Researcher: The target is an ANTAR domain-containing protein from Methylobacterium, possibly just one domain of it: MARTHDDLLDEVDRGIAMGEANSTALTAAIIGLTGAGCDATEFETALRDTRNALATLRRQRWAIPARATKP

The starting binder is an antibody Fv: VH: EVQLVESGGGLVQPGGSLRLSCVASGLTLSESIMSWVRQAPGKGLEWVSAISASGDEAYYSDSVKGRFTISRDSSMNTLYLQMDSLRVEDTAVYFCAREDIEYDSSSGRYSISIGYWGQGTLVTVSS VL: QSVVTQPPSVSAAPGQKVTISCSGGSFNIGYFPVSWYQQLPGTAPKLLIYDNNKRPSGIPDRFSGSKSGTSATLDITGLQTGDEADYYCGTFDGSLDGWVFGGGTKLTVL

Here is the predicted structure of the unmutated complex.
């Protein structure tokens, strides 16, 4: 099924919001583990992957033109 | 054929201002991410500013943030860079550039590249 | 220094092969596609390779690209004097949310 312009924007924006929430949670977990002297490697890998995925979504968002207007 | 043609460069004293223009033909600016990339004499490429396809968002590198403003006029198919409070380190050739973004269904990944470049306009900031 | 690194210069005789490297990390080359740009003396950069190894129309197949891990390579075979230029790798960086370019490699043909 073809997406409308607004549906594509909504999907990308939801993905960005989810990724930002995940990034925040992962950052907090890493700070807690590191402060306790624990190994945070798996969380650091997940944070890197999340940041790269966010950058991809943000680039997709940037490439979406404005809705066309007609007279 | 796609062309990007910059103008507005010149010699200016520190603290001065210039406005660069980039006129596009063979492409529609409002359908693409557009950028300014600069190259100081004898140096490499620096991505300094970009504007989203919708025109609603802009990026500025830390070196120019607060001093430069990217904008466009879709009816004129023209991209602008307003440069205020110029410094000697802003001396460079400024290129207008269009980013290409392409989805590869076989890999599930996006391919991004800077597919089109103008010939550049020289900005010299000197006392 | 660039986030991604290139050798500052390479040289070879006409007809020979050169390899130009581009080294980065997991936030850039390790995740995002690499593109290569040719800048002939006094001219603008031109897209040479995109998506690691694809050539735009008009680029001869003696230019080829590859990527492995966090490094990318541009190979130029059958060198011609007209290939003397600066070559840049470029990619996106997920930690900076923006474009990064290598510092450039000056190719001298003997």
């Amino acid at each position: 099924m073809a997406r409308t312009h607004d549906d594509l924007l909504d999907e990308v924006d939801r993905g960005i919001a989810m990724g930002e929430a995940n990034s925040t949670a992962l950052t907090a977990a890493i700070i807690g583990l590191t402060g306790a002297g624990c190994d945070a490697t798996e969380f650091e890998t997940a944070l890197r992957d999340t940041r790269n995925a966010l950058a991809t979504l943000r680039r997709q968002r940037w490439a979406i033109p404005a809705r066309a207007t007609k007279p | 054929e796609v062309q990007l043609v910059e103008s507005g460069g010149g010699l200016v004293q520190p603290g001065g201002s210039l406005r660069l223009s980039c006129v596009a033909s063979g492409l529609t600016l409002s359908e693409s991410i557009m950028s300014w990339v600069r190259q100081a004499p004898g140096k490499g490429l620096e991505w300094v500013s970009a504007i989203s396809a919708s025109g609603d968002e802009a990026y500025y590198s830390d070196s120019v943030k607060g001093r430069f403003t990217i904008s466009r006029d879709s009816s004129m198919n023209t991209l602008y860079l307003q440069m205020d409070s110029l410094r000697v380190e802003d001396t460079a050739v400024y290129f207008c550039a269009r980013e290409d973004i392409e989805y590869d269904s076989s890999s599930g990944r996006y391919s991004i590249s800077i597919g089109y470049w103008g010939q550049g306009t020289l900005v010299t900031v000197s006392s | 220094q660039s986030v991604v690194t290139q050798p500052p210069s390479v040289s070879a005789a006409p007809g020979q092969k050169v390899t130009i490297s581009c080294s980065g990390g997991s936030f850039n080359i390790g995740y995002f596609p690499v593109s290569w740009y040719q800048q002939l003396p006094g001219t603008a950069p031109k897209l040479l390779i995109y998506d690691n190894n694809k050539r735009p129309s008009g680029i001869p197949d003696r230019f080829s690209g590859s990527k492995s891990g966090t490094s990318a390579t541009l190979d130029i075979t059958g060198l011609q004097t007209g290939d003397e230029a600066d070559y840049y790798c470029g990619t996106f960086d997920g930690s900076l949310d923006g474009w990064v370019f290598g510092g450039g490699t000056k190719l001298t043909v003997l």

Where does it sit?

Modeller: On a helical stretch from R48 to A63 and the loop just beyond. All structures and outcomes here are computed, not measured. H: and L: mark the antibody's heavy and light chains, each numbered sequentially, and bare residues are the target's. The light chain covers R48, R51, N52, A55 and R58, the heavy chain covers Q60, W62, A63 and A66, and both reach R59. Each round is compared with the reference, the best design so far.

Researcher: Does binding rise after L:W99G?

Modeller: No, it is predicted to fall. L:W99, in CDR-L3, only grazes R59, and glycine makes no lasting contact. So small a contact hardly explains the loss; the large ring may support neighbouring loops, which flexible glycine cannot.

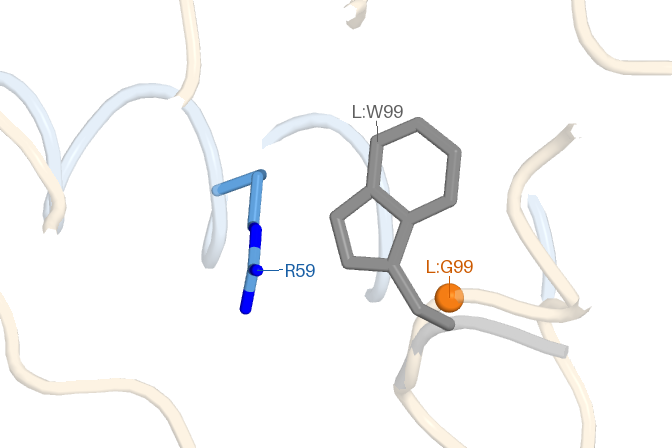
L:W99G beside target R59, with the old side chain in gray, the new in orange and the target in blue. Throughout, dashed lines are the polar contacts of just the one model drawn; the text follows the consensus of the predictions, so the two can differ.

Researcher: Suppose L:Y31I were present. Would this be a poorer binder?

Modeller: Yes, a far poorer one in the model. The CDR-L1 tyrosine rests against N52, whereas with isoleucine the antibody cannot be placed reliably. A flat ring may suit the asparagine's planar amide better than a branched chain does.

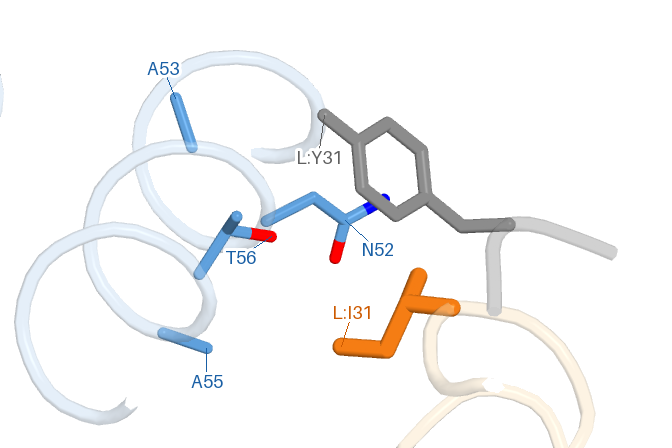
L:Y31I with target N52, A53, A55 and T56.

Researcher: Briefly: H:I101F and binding?

Modeller: It improves predicted binding and becomes the reference. In CDR-H3, isoleucine touches R59 and A63; phenylalanine keeps both and adds Q60. The broader ring probably covers more of the helix, including the nonpolar stems of the arginine and glutamine. Meanwhile H:Y110 moves from Q60 to T56, and L:F92 loses A55.

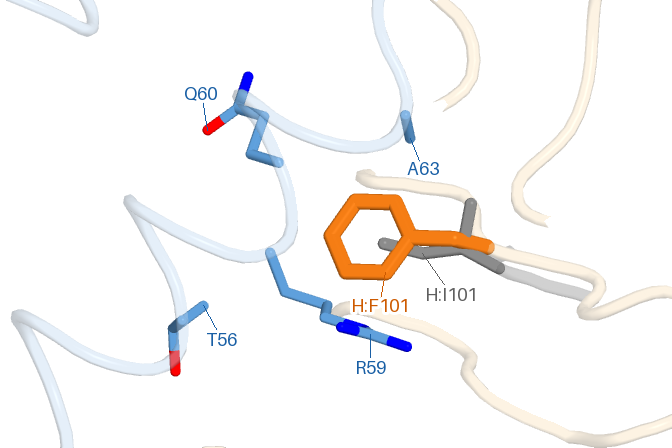
H:I101F with target T56, R59, Q60 and A63.

Researcher: Would the H:S52M variant be a stronger or a weaker candidate?

Modeller: Much weaker, the prediction suggests. H:S52 lies against W62, as do its CDR-H2 neighbours H:A50, H:E57 and H:Y59. With methionine, no dependable binding arrangement emerges. The longer chain may crowd the space around the tryptophan.

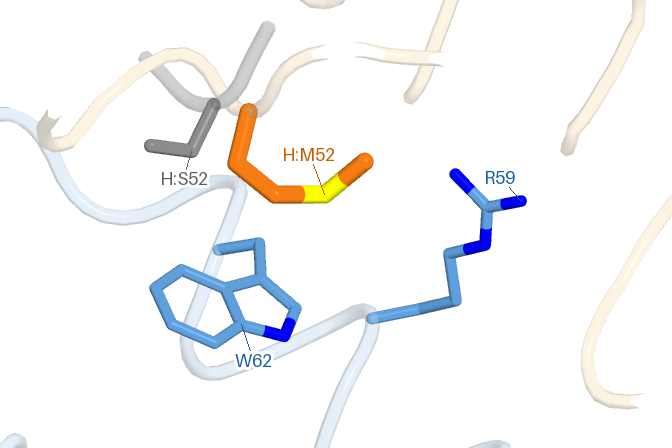
H:S52M with target R59 and W62.

Researcher: Do H:I33P and L:D97N together leave binding intact?

Modeller: No, they severely impair modelled binding. H:I33, in CDR-H1, touches R59, W62 and A63, and proline gives up R59. In CDR-L3, neutral asparagine loses the salt bridge from L:D97 to R58 and only skims R58 and W62. The antibody shifts: L:Y31 gains hydrogen bonds to T56 and the N52 backbone, and L:F32 reaches A55, but H:E57 leaves W62 and H:F101 leaves Q60. Either edit, or both, could be responsible.

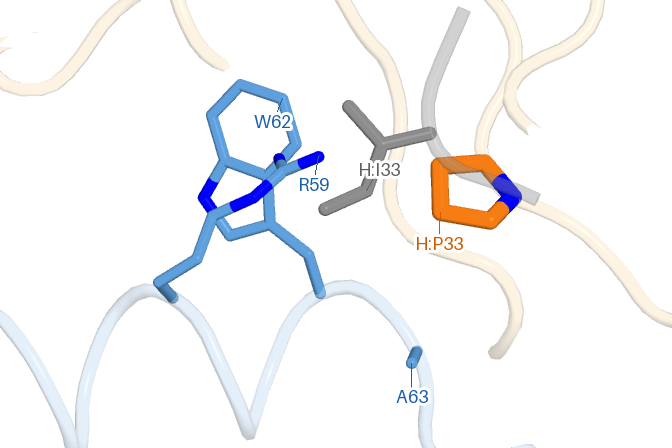
H:I33P with target R59, W62 and A63.

Researcher: Sort L:S95E into a bin: stronger binder, weaker binder, or no change.

Modeller: No real change is predicted, so the reference stays. This CDR-L3 position trades a backbone hydrogen bond to R51 for side-chain contact and a salt bridge with it. The charges match, but the cost of stripping water from them may cancel the benefit.

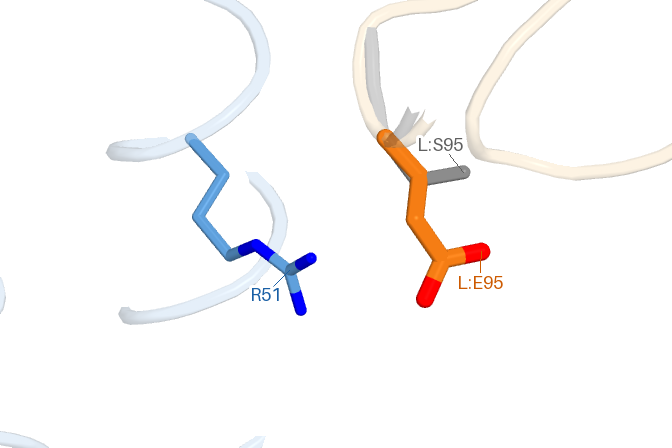
L:S95E with target R51.

Researcher: Does binding rise after H:A53M with L:F92R?

Modeller: No, computed binding falls steeply. H:A53, in CDR-H2, touches A63 and forms a backbone-to-backbone hydrogen bond with W62, while L:F92, in CDR-L3, leans on R59. The variant's placement is too uncertain to give contacts. Methionine might obstruct that close backbone approach, and arginine might repel R59, but their effects cannot be separated.

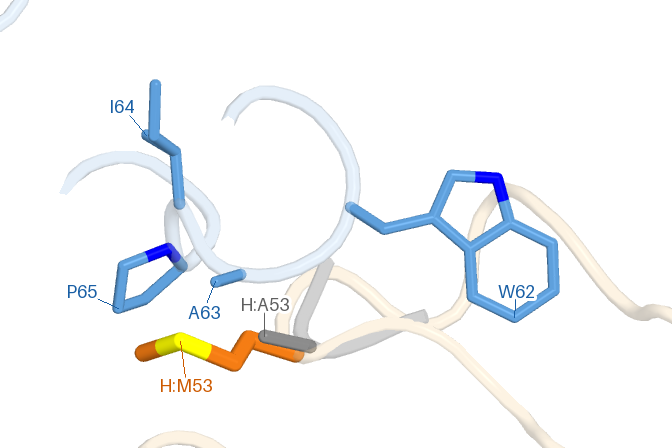
H:A53M laid onto the earlier design's pose, with target W62, A63, I64 and P65.

Researcher: Suppose H:S30Y were present. Would the antibody bind more poorly?

Modeller: No, it is expected to be about as good, and the edit is not kept. The CDR-H1 serine brushes P65, and tyrosine does little more with P65 and A66. Elsewhere, H:Y103 picks up Q60. Position H:30 seems too peripheral for extra bulk to matter.

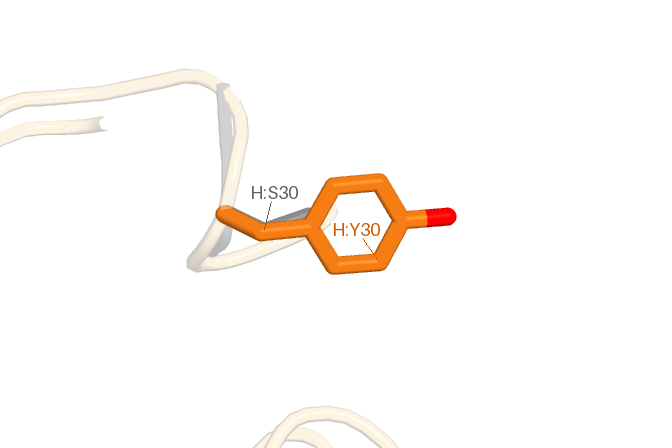
H:S30Y, with no target residue near enough to be drawn.

Researcher: Briefly: L:G94E and binding?

Modeller: It badly impairs predicted binding. This CDR-L3 glycine is in glancing contact with R51, N52 and A55, and with glutamate the model finds no convincing fit. Despite the positive charge nearby, there may be no room for a long side chain, or the loop may need glycine's backbone freedom.

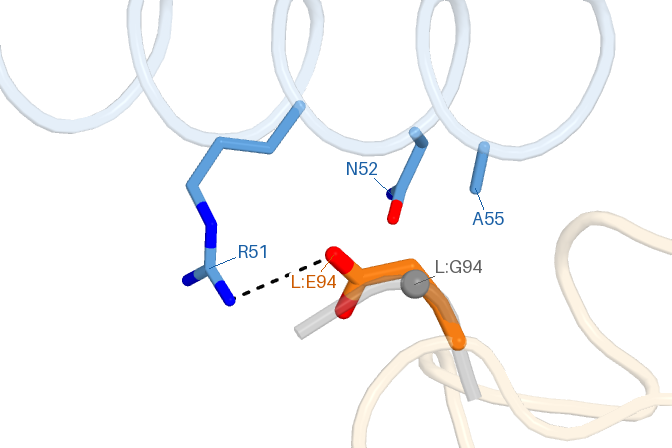
L:G94E with target R51, N52 and A55.

Researcher: Would a variant with H:I51Y and H:S52M be a stronger or a weaker candidate?

Modeller: Far weaker, by the prediction. In CDR-H2, H:51 loses its faint contact with W62, while methionine at H:52 reaches R59 as well as W62. H:S54 gains hydrogen bonds to the backbone of W62 and I64, but H:I33 and H:A50 lose W62, and H:E57 loses its hydrogen bond to it. That fits the idea of methionine disturbing the tryptophan's surroundings. H:S52M is already very damaging alone, so the tyrosine's share is unclear.

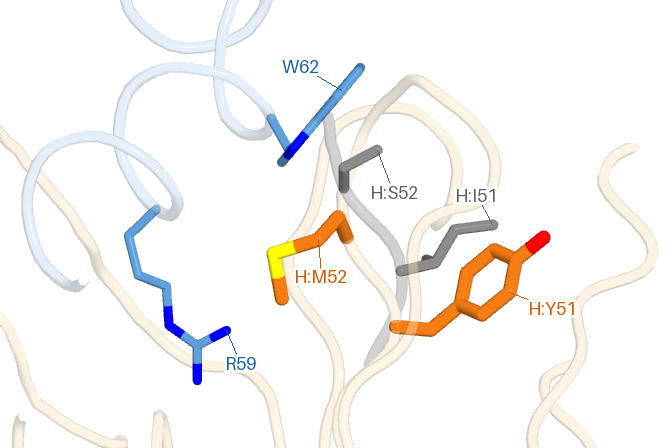
H:S52M and H:I51Y with target R59 and W62.

Researcher: Does L:F32L leave binding intact?

Modeller: No, modelled binding is greatly impaired. The CDR-L1 phenylalanine sits against N52, and leucine leaves the antibody's position uncertain. As at L:31, a nonpolar chain does not stand in for the ring, perhaps because the flat shape fits the helix or organises the loop.

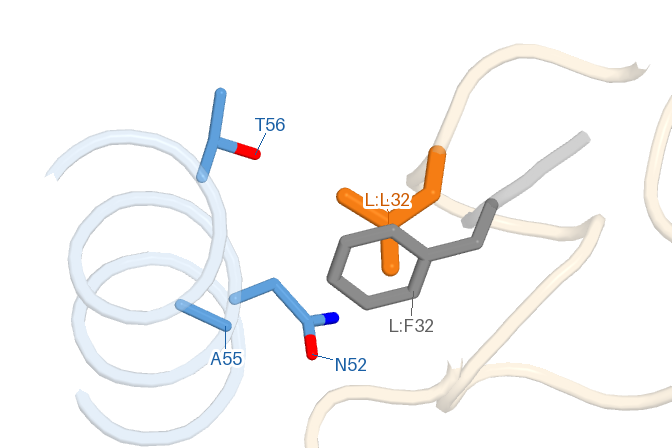
L:F32L with target N52, A55 and T56.

Researcher: Which bin for H:Y110Q with L:D97E: stronger, weaker, or no change?

Modeller: A stronger predicted binder, and the new reference, with H:I101F retained. In CDR-H3, tyrosine simply touches T56, whereas glutamine also hydrogen-bonds to it. Glutamate at L:97 keeps the R58 salt bridge and, being one carbon longer, also reaches A55. H:Y103 gains contact with T56, and L:S95 now bonds to R51 through its side chain instead of its backbone. Both edits make chemical sense, but neither can be credited alone.

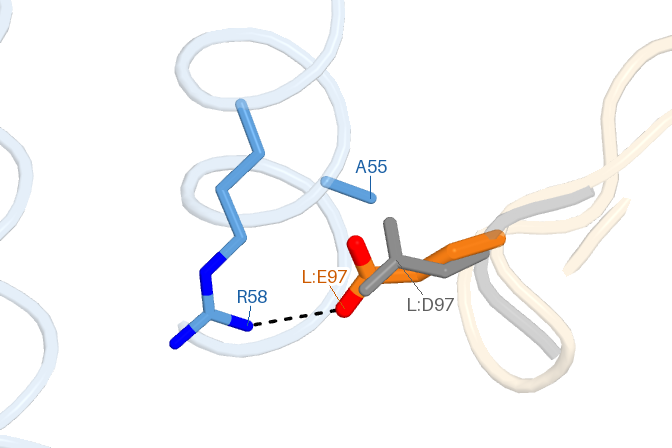
L:D97E with target A55 and R58.

Researcher: Does binding rise after H:Y59L with H:Y103F?

Modeller: No, it drops in the model. Leucine at H:59 still meets W62, and phenylalanine at H:103, in CDR-H3, still meets T56 and Q60, though L:E97 loses A55. These contacts explain little. The missing ring beside W62 or either missing hydroxyl could matter.

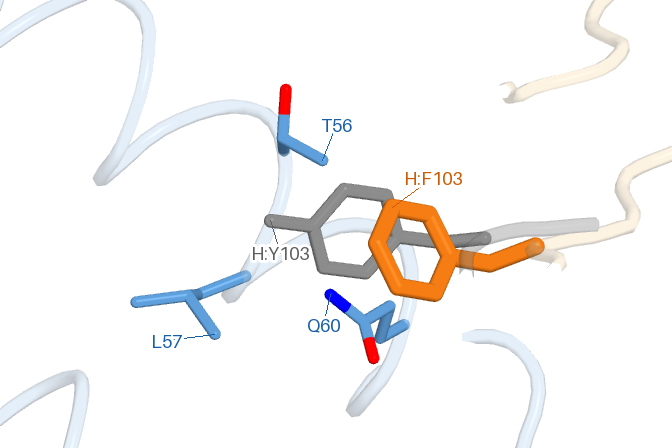
H:Y103F with target T56, L57 and Q60.

Researcher: Suppose H:F101I restored the original residue. Would this be a poorer binder?

Modeller: Yes, it is predicted to be poorer. Phenylalanine spans R59, Q60 and A63, while isoleucine now holds only R59. H:Y103 also loses T56, and H:Q110 loses its hydrogen bond there, suggesting that the ring helps position the rest of CDR-H3.

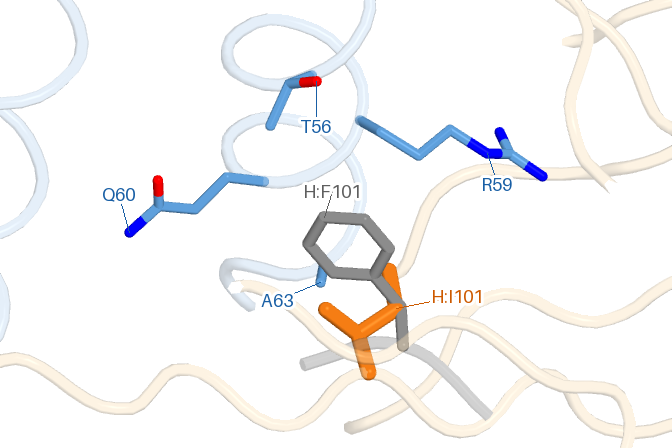
H:F101I with target T56, R59, Q60 and A63.

Researcher: Briefly: H:F101L and binding?

Modeller: It impairs computed binding. Leucine keeps R59 and A63 but misses Q60. H:Y103 again loses T56, the H:Q110 hydrogen bond moves from the side chain of T56 to its backbone, and L:S95 regains its backbone bond to R51. Neither leucine nor isoleucine reaches Q60, so the ring's size and shape seem to count beyond hydrophobicity alone.

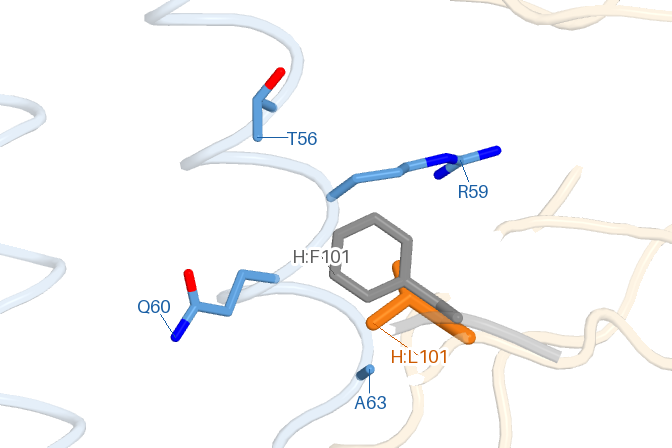
H:F101L with target T56, R59, Q60 and A63.

Researcher: Which design is best overall?

Modeller: The one carrying H:I101F, H:Y110Q and L:D97E. It is predicted to bind better than the start, and its interface is modelled with confidence: VH: EVQLVESGGGLVQPGGSLRLSCVASGLTLSESIMSWVRQAPGKGLEWVSAISASGDEAYYSDSVKGRFTISRDSSMNTLYLQMDSLRVEDTAVYFCAREDFEYDSSSGRQSISIGYWGQGTLVTVSS VL: QSVVTQPPSVSAAPGQKVTISCSGGSFNIGYFPVSWYQQLPGTAPKLLIYDNNKRPSGIPDRFSGSKSGTSATLDITGLQTGDEADYYCGTFDGSLEGWVFGGGTKLTVL

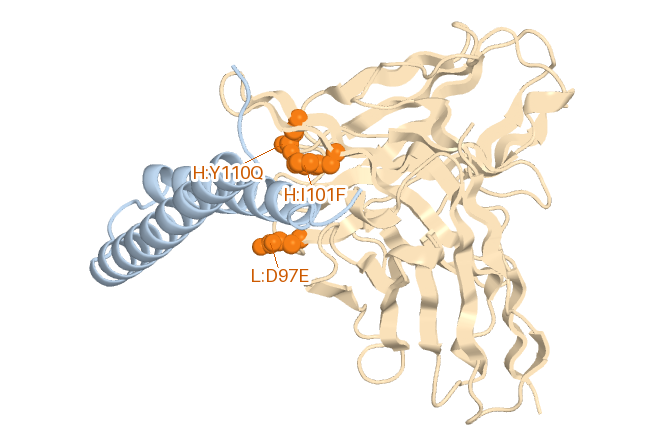
The whole final complex, with the target in pale blue, the binder in pale orange and side chains that differ from the start as orange spheres.

Researcher: So what does this target want from a binder?

Modeller: The predictions favor close cover along the helix. W62 is surrounded by H:I33, H:A50, H:S52, H:A53, H:E57 and H:Y59, with small residues at H:52 and H:53. Across R59, Q60 and A63, they favor phenylalanine at H:101, with L:F92 also against R59. Acidic residues pair with the arginines, H:E99 with R59 and L:E97 with R58, and H:Q110 offers T56 a hydrogen bond, though L:E97 and H:Q110 are supported only as a pair. Toward R48, R51 and N52, the favored design has L:F27, rings at L:31 and L:32, and glycine at L:94.

They argue against methionine at H:52, aliphatic replacements for the rings at H:101, L:31 and L:32, glutamate at L:94, and glycine at L:99. Added bulk at H:30 or a new salt bridge to R51 brings no predicted gain.